Researcher: The target is a DUF6916 domain-containing protein from Alphaproteobacteria.

Target sequence: MAEMSEIDRLTSEHFEARRNGPVTLEAGGETMALTIAEINAMGTSSREGGAFSVVFRGPREPVVEQAIHRLTFGADERADIFLVPLGPDGDGMLYEAVFT

Starting nanobody, numbered sequentially along the chain: QVQLVESGGGMVQPGGSLRLSCAASGFTFSNFHMSWVRRAPGKGPEWVSYIFMDGSNTLYADSVKGRFTISRDNAKNTLYLQMNSLKPEDTALYYCARGASLRPRRGYWGQGTQVTVSS

In silico complex, binder last:
């Protein structure tokens, strides 16, 4: 059974540890591969370990809408993450998640 | 065409204040979180501040917290940075950016406005 990570407890180190592993996004019954392109520290906050952002890179199409999406890291670690499409980057598409 | 145009930079003495503006066009401004990013001479980009798309939350780098205030006016498609108690280490080219990415990309960052703090 896949474990759901609570978004309020994720840290930038959580994503750094998974930077080179597979990331998949579920969209409308289909999956798509993402990679972690950036992890940016955003100062101290009430979140343990500080606020941060993660920029994901996926295929140029299809473009996933701004919403909460289920992402799987590695084999079975899942989190529901609010993603904002940022726009194209070469032959890919960037999405941002912010953890405050 | 996405455009971000920064203004309000200039030369100021230590302890002074400046207010930066960023005019946005070519996209639905209220659908994006926005950042100020700066690049000091000889250094890579440094995130300065971040504001949620509806203005509900703001974040600051520890080095500027308490001195800088980010704000936005979604009716005017404008992002602001009020900079008080400026220090020489705040000298940099300041960019308005869509999202929190520290990689300059065409259409995601403006051209920048220079802030110089020296006596």
């Amino acid at each position: 059974m896949a474990e759901m990570s609570e978004i309020d407890r994720l840290t930038s180190e959580h994503f750094e540890a998974r930077r080179n592993g597979p990331v998949t996004l579920e969209a409308g019954g289909e999956t798509m591969a993402l990679t972690i392109a950036e992890i940016n520290a955003m100062g101290t906050s009430s979140r343990e370990g500080g606020a941060f952002s993660v920029v994901f890179r996926g295929p140029r199409e299809p473009v996933v809408e701004q919403a909460i999406h289920r992402l799987t890291f590695g084999a079975d670690e899942r989190a529901d993450i609010f993603l904002v499409p940022l726009g194209p980057d070469g032959d890919g598409m960037l999405y941002e998640a912010v953890f405050t | 065409q996405v455009q971000l145009v920064e203004s309000g930079g200039g030369m100021v003495q230590p302890g002074g204040s400046l207010r930066l503006s960023c005019a946005a066009s070519g996209f639905t401004f209220s659908n994006f979180h926005m950042s100020w990013v700066r690049r000091a001479p000889g250094k890579g980009p440094e995130w300065v501040s971040y504001i949620f798309m509806d203005g509900s939350n703001t974040l600051y780098a520890d080095s500027v917290k308490g001195r800088f205030t980010i704000s936005r006016d979604n009716a005017k498609n404008t992002l602001y940075l009020q900079m008080n108690s400026l220090k020489p280490e705040d000298t940099a080219l300041y960019y308005c950016a869509r999202g929190a990415s520290l990689r300059p990309r065409r259409g995601y960052w403006g051209q920048g406005t220079q802030v110089t703090v020296s006596s």

Modeller: All structures and binding effects here are computed, not measured.

Researcher: The first round is Phe52Val + Ser101Gln, in the binder's CDR2 and CDR3. What happens?

Modeller: The pair is predicted to destabilize the complex, so the starting design remains the current lead. Phe52 rests against the target's Val98 and Thr100, and Ser101 hydrogen-bonds to its Glu38. The edited binder cannot be placed reliably. Valine may be too small to replace the ring, but neither edit can be blamed alone.

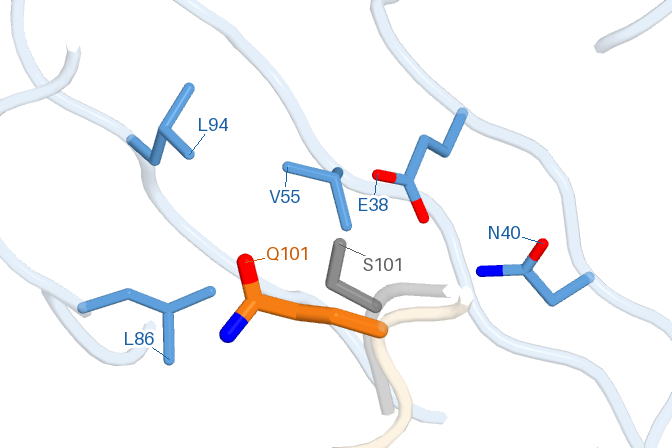
Ser101Gln, with the old side chain in gray, the new one in orange, and target residues including Glu38, Val55 and Leu86 in blue. Dashes in these pictures mark polar contacts in a single prediction; the description keeps to bonds found in a majority of the models.

Researcher: What about Phe32Pro, in CDR1?

Modeller: It scores level with the current lead and is not kept. Phenylalanine lies against the target's Leu86, whereas proline only grazes that residue and Val84. The binder's Asp62 also loses some contact with target Thr44. The ring at position 32 seems to contribute little.

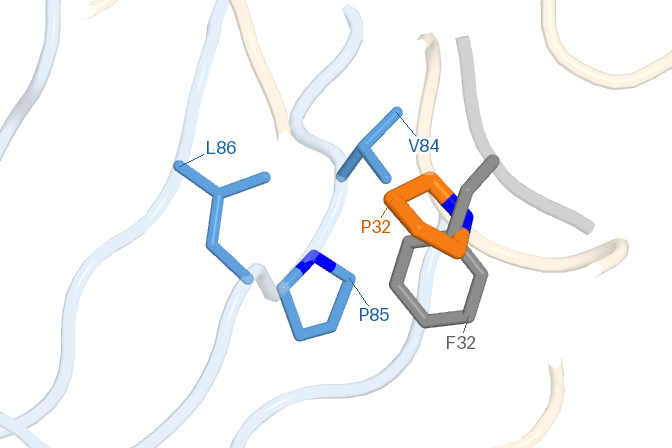
Phe32Pro beside the target's Val84, Pro85 and Leu86.

Researcher: How does Leu59Phe, in CDR2, fare?

Modeller: It is a large predicted loss, so leucine stays. Leu59 fits among the target's Met42, Ala51 and Thr100. With phenylalanine there is no dependable binding arrangement to inspect, but a larger, rigid ring may fit poorly where a branched side chain sits comfortably.

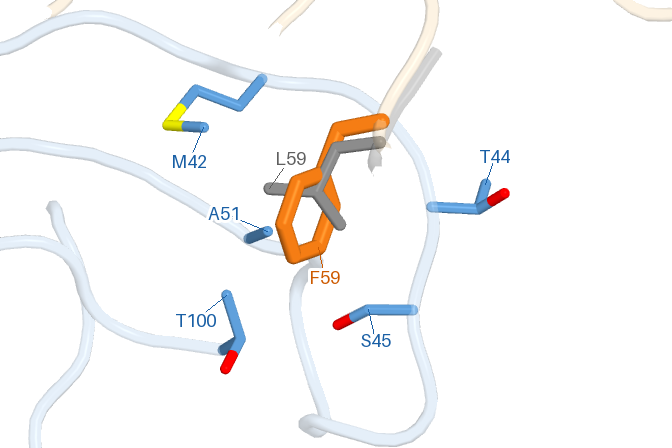
Leu59Phe with the target's Met42, Ala51 and Thr100.

Researcher: And Phe32Tyr, back in CDR1?

Modeller: The prediction is essentially unchanged, and Phe32 stays. The ring's contact moves from the target's Leu86 to its Val84, exchanging one hydrophobic partner for another. Taken with proline, this suggests a tolerant position.

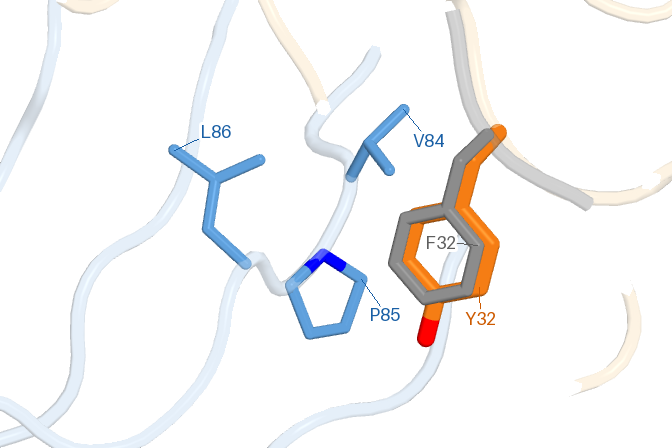
Phe32Tyr near the target's Val84, Pro85 and Leu86.

Researcher: What does Tyr108Leu do in CDR3?

Modeller: It is predicted to stabilize the complex, and this design becomes the current lead. Tyrosine hydrogen-bonds to the target backbone at Leu86, Gly87 and Pro88, and lies against the first two. Leucine keeps only the Leu86 contact, and the binder's Asp62 stops packing against target Thr44. These lost contacts do not explain the gain. Possibly the hydrogen bonds barely repay the cost of taking polar groups out of water.

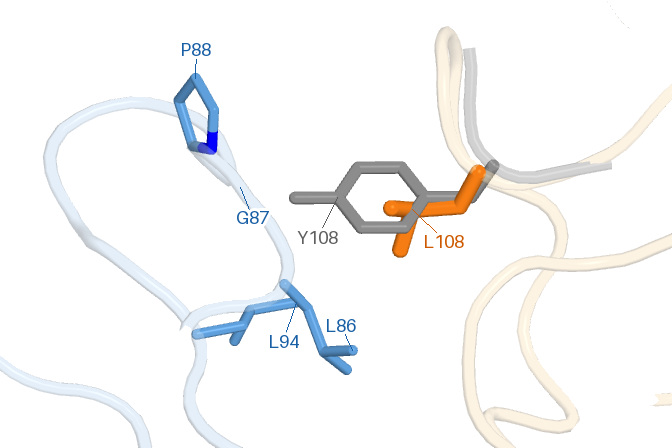
Tyr108Leu alongside the target's Leu86, Gly87, Pro88 and Leu94.

Researcher: How does Leu59Tyr, in CDR2, compare?

Modeller: It scores below the current lead and is dropped. Tyrosine touches and hydrogen-bonds to the target's Thr100, but gives up leucine's contacts with Met42 and Ala51. Elsewhere, binder Tyr50 loses packing against target Glu96, binder Asp62 loses its bond to the backbone of target Thr44, and binder Arg105 approaches the similarly charged target Arg57. The new hydrogen bond apparently cannot make up for these changes.

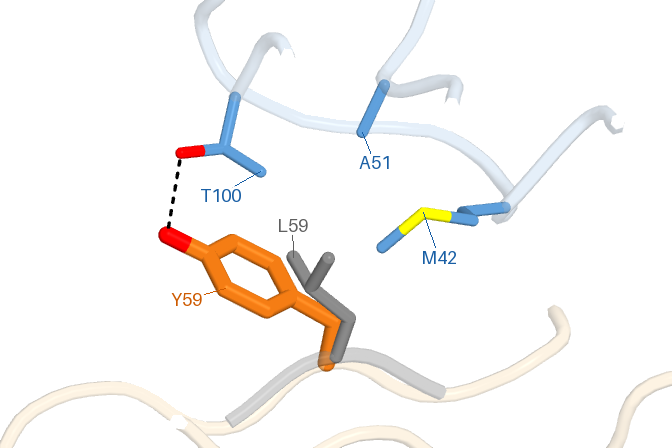
Leu59Tyr with the target's Met42, Ala51 and Thr100.

Researcher: What comes of Leu108Met, in CDR3?

Modeller: There is no appreciable predicted change, so Leu108 is retained. Methionine keeps the contact with the target's Leu86 and also reaches Gly87 and Leu94. Either nonaromatic hydrophobic side chain seems adequate, and touching more of the target brings no evident benefit.

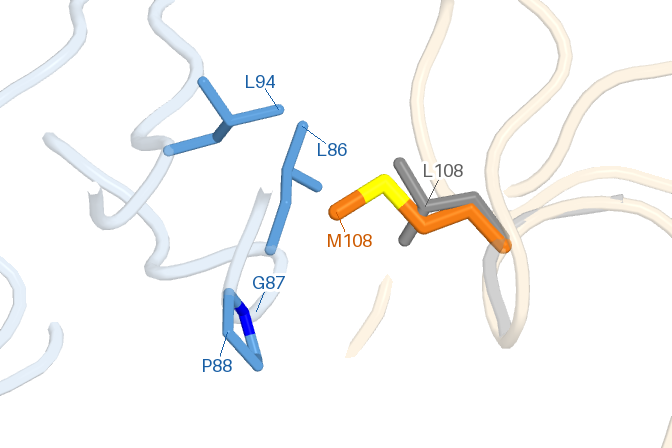
Leu108Met beside the target's Leu86, Gly87 and Leu94.

Researcher: And Gly99Arg, in the same loop?

Modeller: That is predicted to destabilize the complex severely, and glycine stays. Gly99 makes only glancing contact with the target's Leu86 and Glu96, and the arginine variant has no reliable placement. A nearby glutamate might look inviting for a positive charge, but there may be no room for a long side chain, or the loop may need glycine's backbone flexibility.

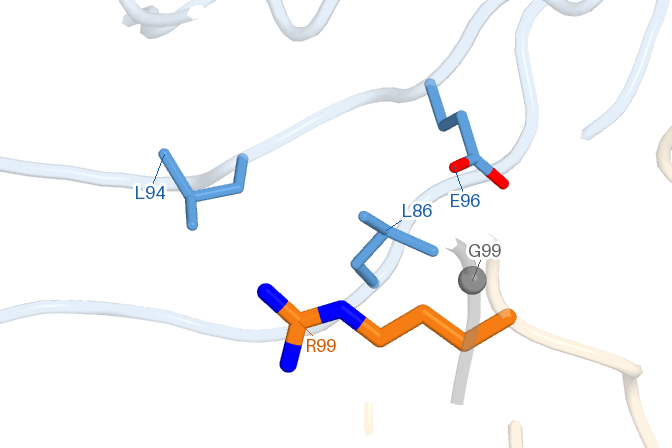
Gly99Arg with the target's Leu86, Leu94 and Glu96.

Researcher: What happens with its CDR3 neighbor, in Ala100Leu?

Modeller: This is a predicted gain, carried into the current lead. Alanine touches the target's Met42 while its backbone hydrogen-bonds to Asn40 and Glu96. Leucine keeps the Met42 contact and the Glu96 bond, and packs against Asn40 in place of bonding to it. Fuller coverage of this strand surface probably outweighs the contacts lost elsewhere, between binder Met53 and target Gln66 and between binder Leu59 and target Ala51.

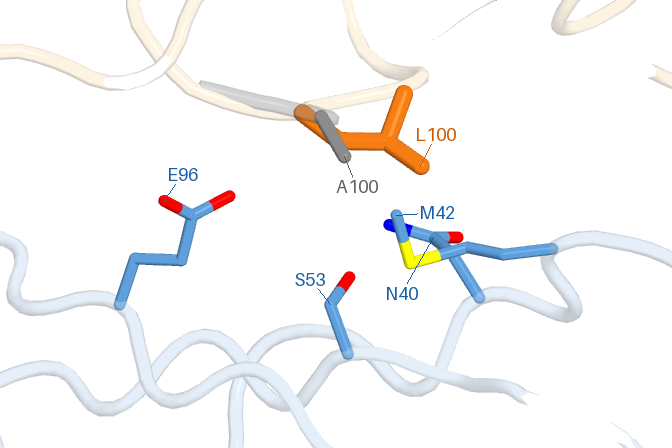
Ala100Leu among the target's Asn40, Met42, Ser53 and Glu96.

Researcher: How about Arg98Met, at the start of CDR3?

Modeller: It scores about the same as the current lead and is not adopted. Arginine hydrogen-bonds to the backbone of the target's Leu86, while methionine merely brushes that residue. That bond, and the positive charge, appear dispensable.

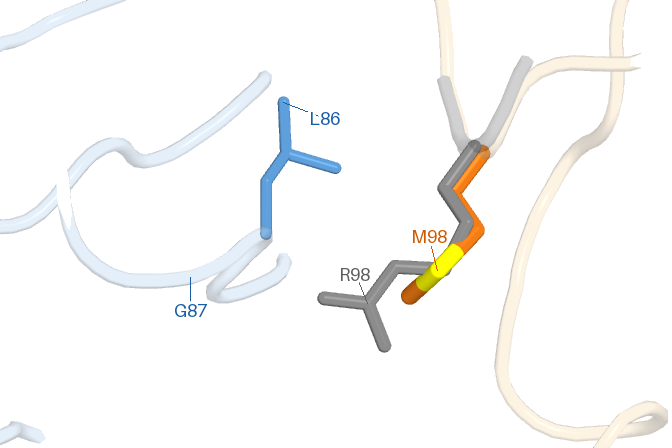
Arg98Met near the target's Leu86 and Gly87.

Researcher: What is the result for Ser101Asp, in CDR3?

Modeller: It scores far below the current lead and is discarded. Serine's hydrogen bond to the target's Glu38 gives way to a negative charge close to that same carboxylate, so repulsion is the likely cause. The binder's Arg103 gains a salt bridge with target Glu38, but also comes near the positive charge of target Arg57.

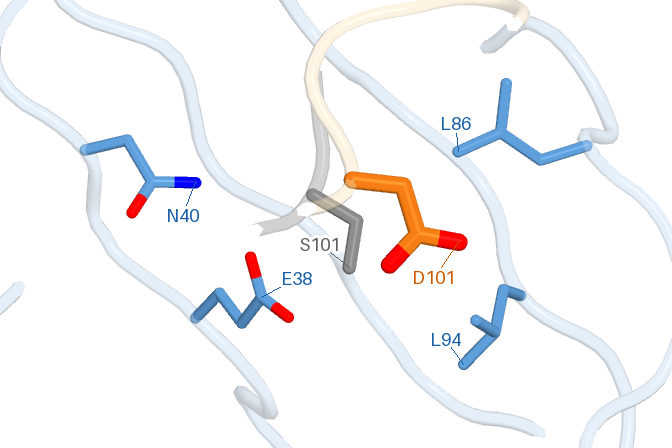
Ser101Asp with the target's Glu38, Asn40, Leu86 and Leu94.

Researcher: And Leu59Asn, in CDR2?

Modeller: A large loss is predicted, so the current lead stands. Leucine here contacts the target's Met42 and Thr100, and the asparagine variant yields no trustworthy arrangement. Since a small polar residue and both aromatic replacements all score below leucine, the site seems to need its shape as well as its hydrophobicity.

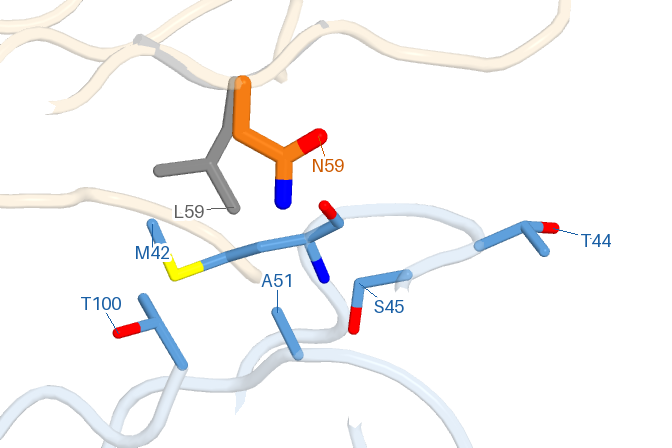
Leu59Asn, laid onto the earlier design's pose, with the target's Met42, Ala51 and Thr100.

Researcher: What does Leu100Asp do in CDR3?

Modeller: It is predicted to destabilize the complex greatly, and Leu100 stays. Leucine covers the target's Asn40 and Met42, with its backbone bonded to Glu96. The variant cannot be positioned with confidence, but aspartate would plausibly remove that hydrophobic cover and put a negative charge near target Glu96. That fits the predicted order of leucine, then alanine, then aspartate.

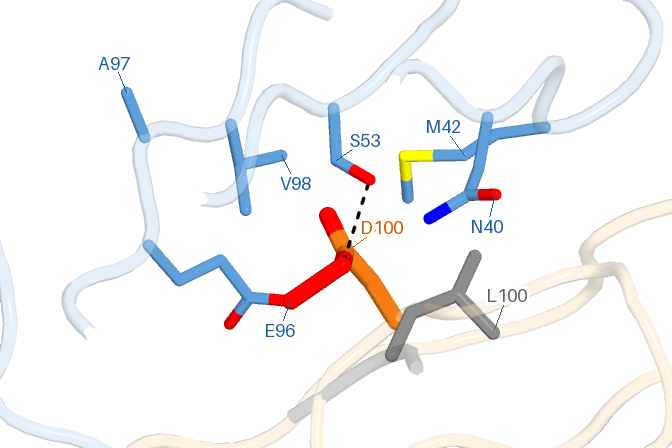
Leu100Asp with the target's Asn40, Met42 and Glu96.

Researcher: This round has Ser101Leu + Arg103Lys, both in CDR3. How does it do?

Modeller: The pair scores above the current lead, and both edits are carried forward. Position 101 trades its hydrogen bond to the target's Glu38 for hydrophobic contact with Val55 and Leu86. Lys103 lies against target Glu38 as arginine does, and adds a hydrogen bond to it through its own backbone. The backbone of binder Leu100 also bonds to target Asn40. The loop may benefit from reaching a nonpolar patch while still engaging the glutamate, though the edits' shares cannot be separated.

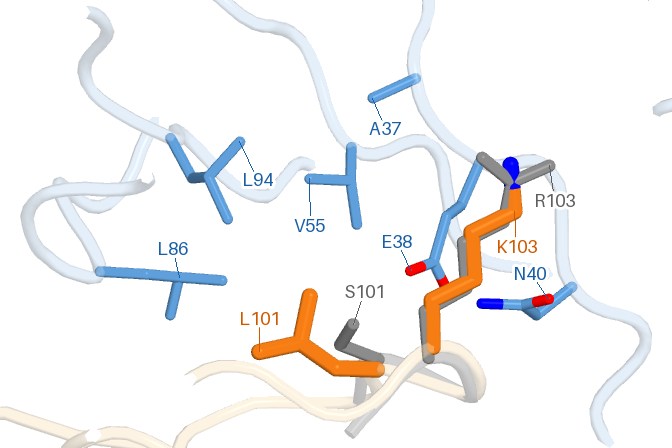
Ser101Leu + Arg103Lys with the target's Glu38, Asn40, Val55 and Leu86.

Researcher: What about Tyr50Phe, in CDR2?

Modeller: It is predicted to be roughly neutral, and Tyr50 remains. Both rings sit against the target's Met42, Glu96 and Val98, but phenylalanine lacks the hydroxyl that bonds to Glu96. This suggests the ring does most of the work.

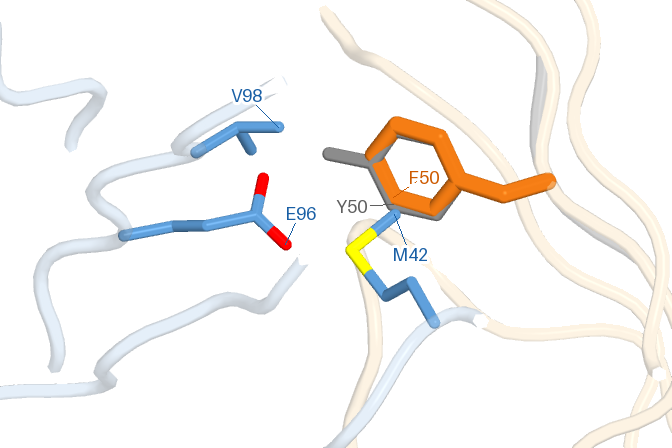
Tyr50Phe beside the target's Met42, Glu96 and Val98.

Researcher: And Leu102Gln, in CDR3?

Modeller: That is a predicted loss, and it is not kept. Both residues rest against the target's Asn40 and bond through their backbone to Glu38, so the contacts do not explain the difference. Glutamine's amide may cost more to shield from water.

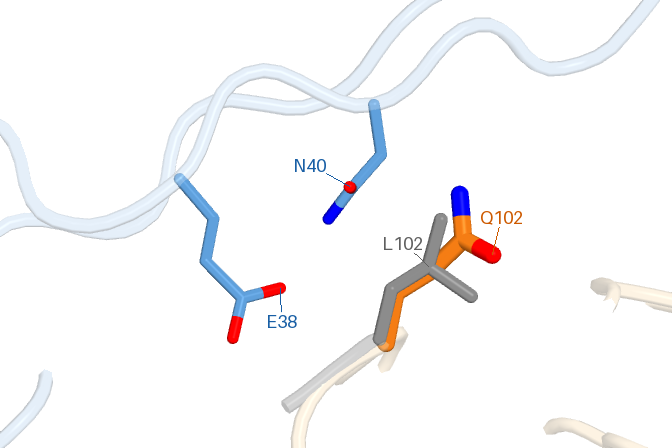
Leu102Gln near the target's Glu38 and Asn40.

Researcher: Which design comes out best overall?

Modeller: The one carrying Ala100Leu + Ser101Leu + Arg103Lys + Tyr108Leu, all in CDR3. It scores far above the starting design, and its interface is predicted with confidence.

Final sequence: QVQLVESGGGMVQPGGSLRLSCAASGFTFSNFHMSWVRRAPGKGPEWVSYIFMDGSNTLYADSVKGRFTISRDNAKNTLYLQMNSLKPEDTALYYCARGLLLKPRRGLWGQGTQVTVSS

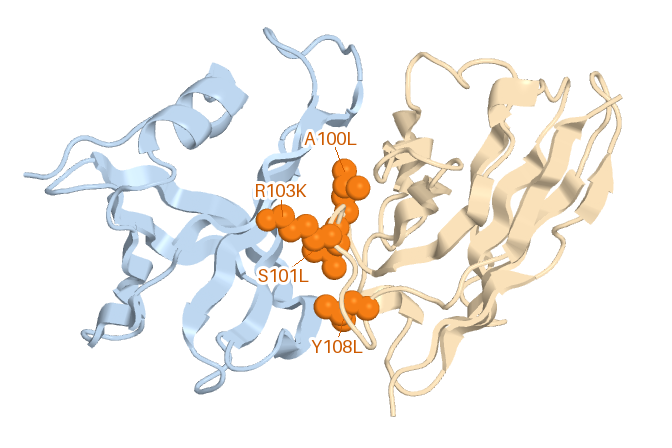
The whole final complex, with the target in pale blue, the binder in pale orange, and the side chains that differ from the start as orange spheres.

Researcher: What does this target want from a binder?

Modeller: The predictions favor hydrophobic side chains laid across the target's strands, with the CDR3 backbone hydrogen-bonding to its Glu38, Asn40 and Glu96. In that loop, Leu100 covers target Asn40 and Met42, and leucine is preferred to glutamine at 102. Leu101, favored together with Lys103, reaches target Val55 and Leu86. At binder position 108, leucine is preferred to tyrosine, and methionine does about as well.

In CDR2, the predictions favor leucine at 59, against target Met42 and Thr100. Either tyrosine or phenylalanine serves at 50, and Phe52 is reasonable to keep, though its only replacement comes in a pair. The modelled interface also has binder Trp47 on target Met42, binder Asp62 and Lys65 bonded to target Thr44, and binder Arg105 in salt bridges with target Glu38 and Asp89, but no edit tests these. Binder positions 32 and 98 tolerate the changes tried.

The predictions disfavor aspartate at binder positions 100 and 101, near the target's glutamates, as well as arginine in place of Gly99 and an aromatic or small polar residue in place of Leu59. Overall, they favor well-fitting nonpolar contact over individual side-chain hydrogen bonds.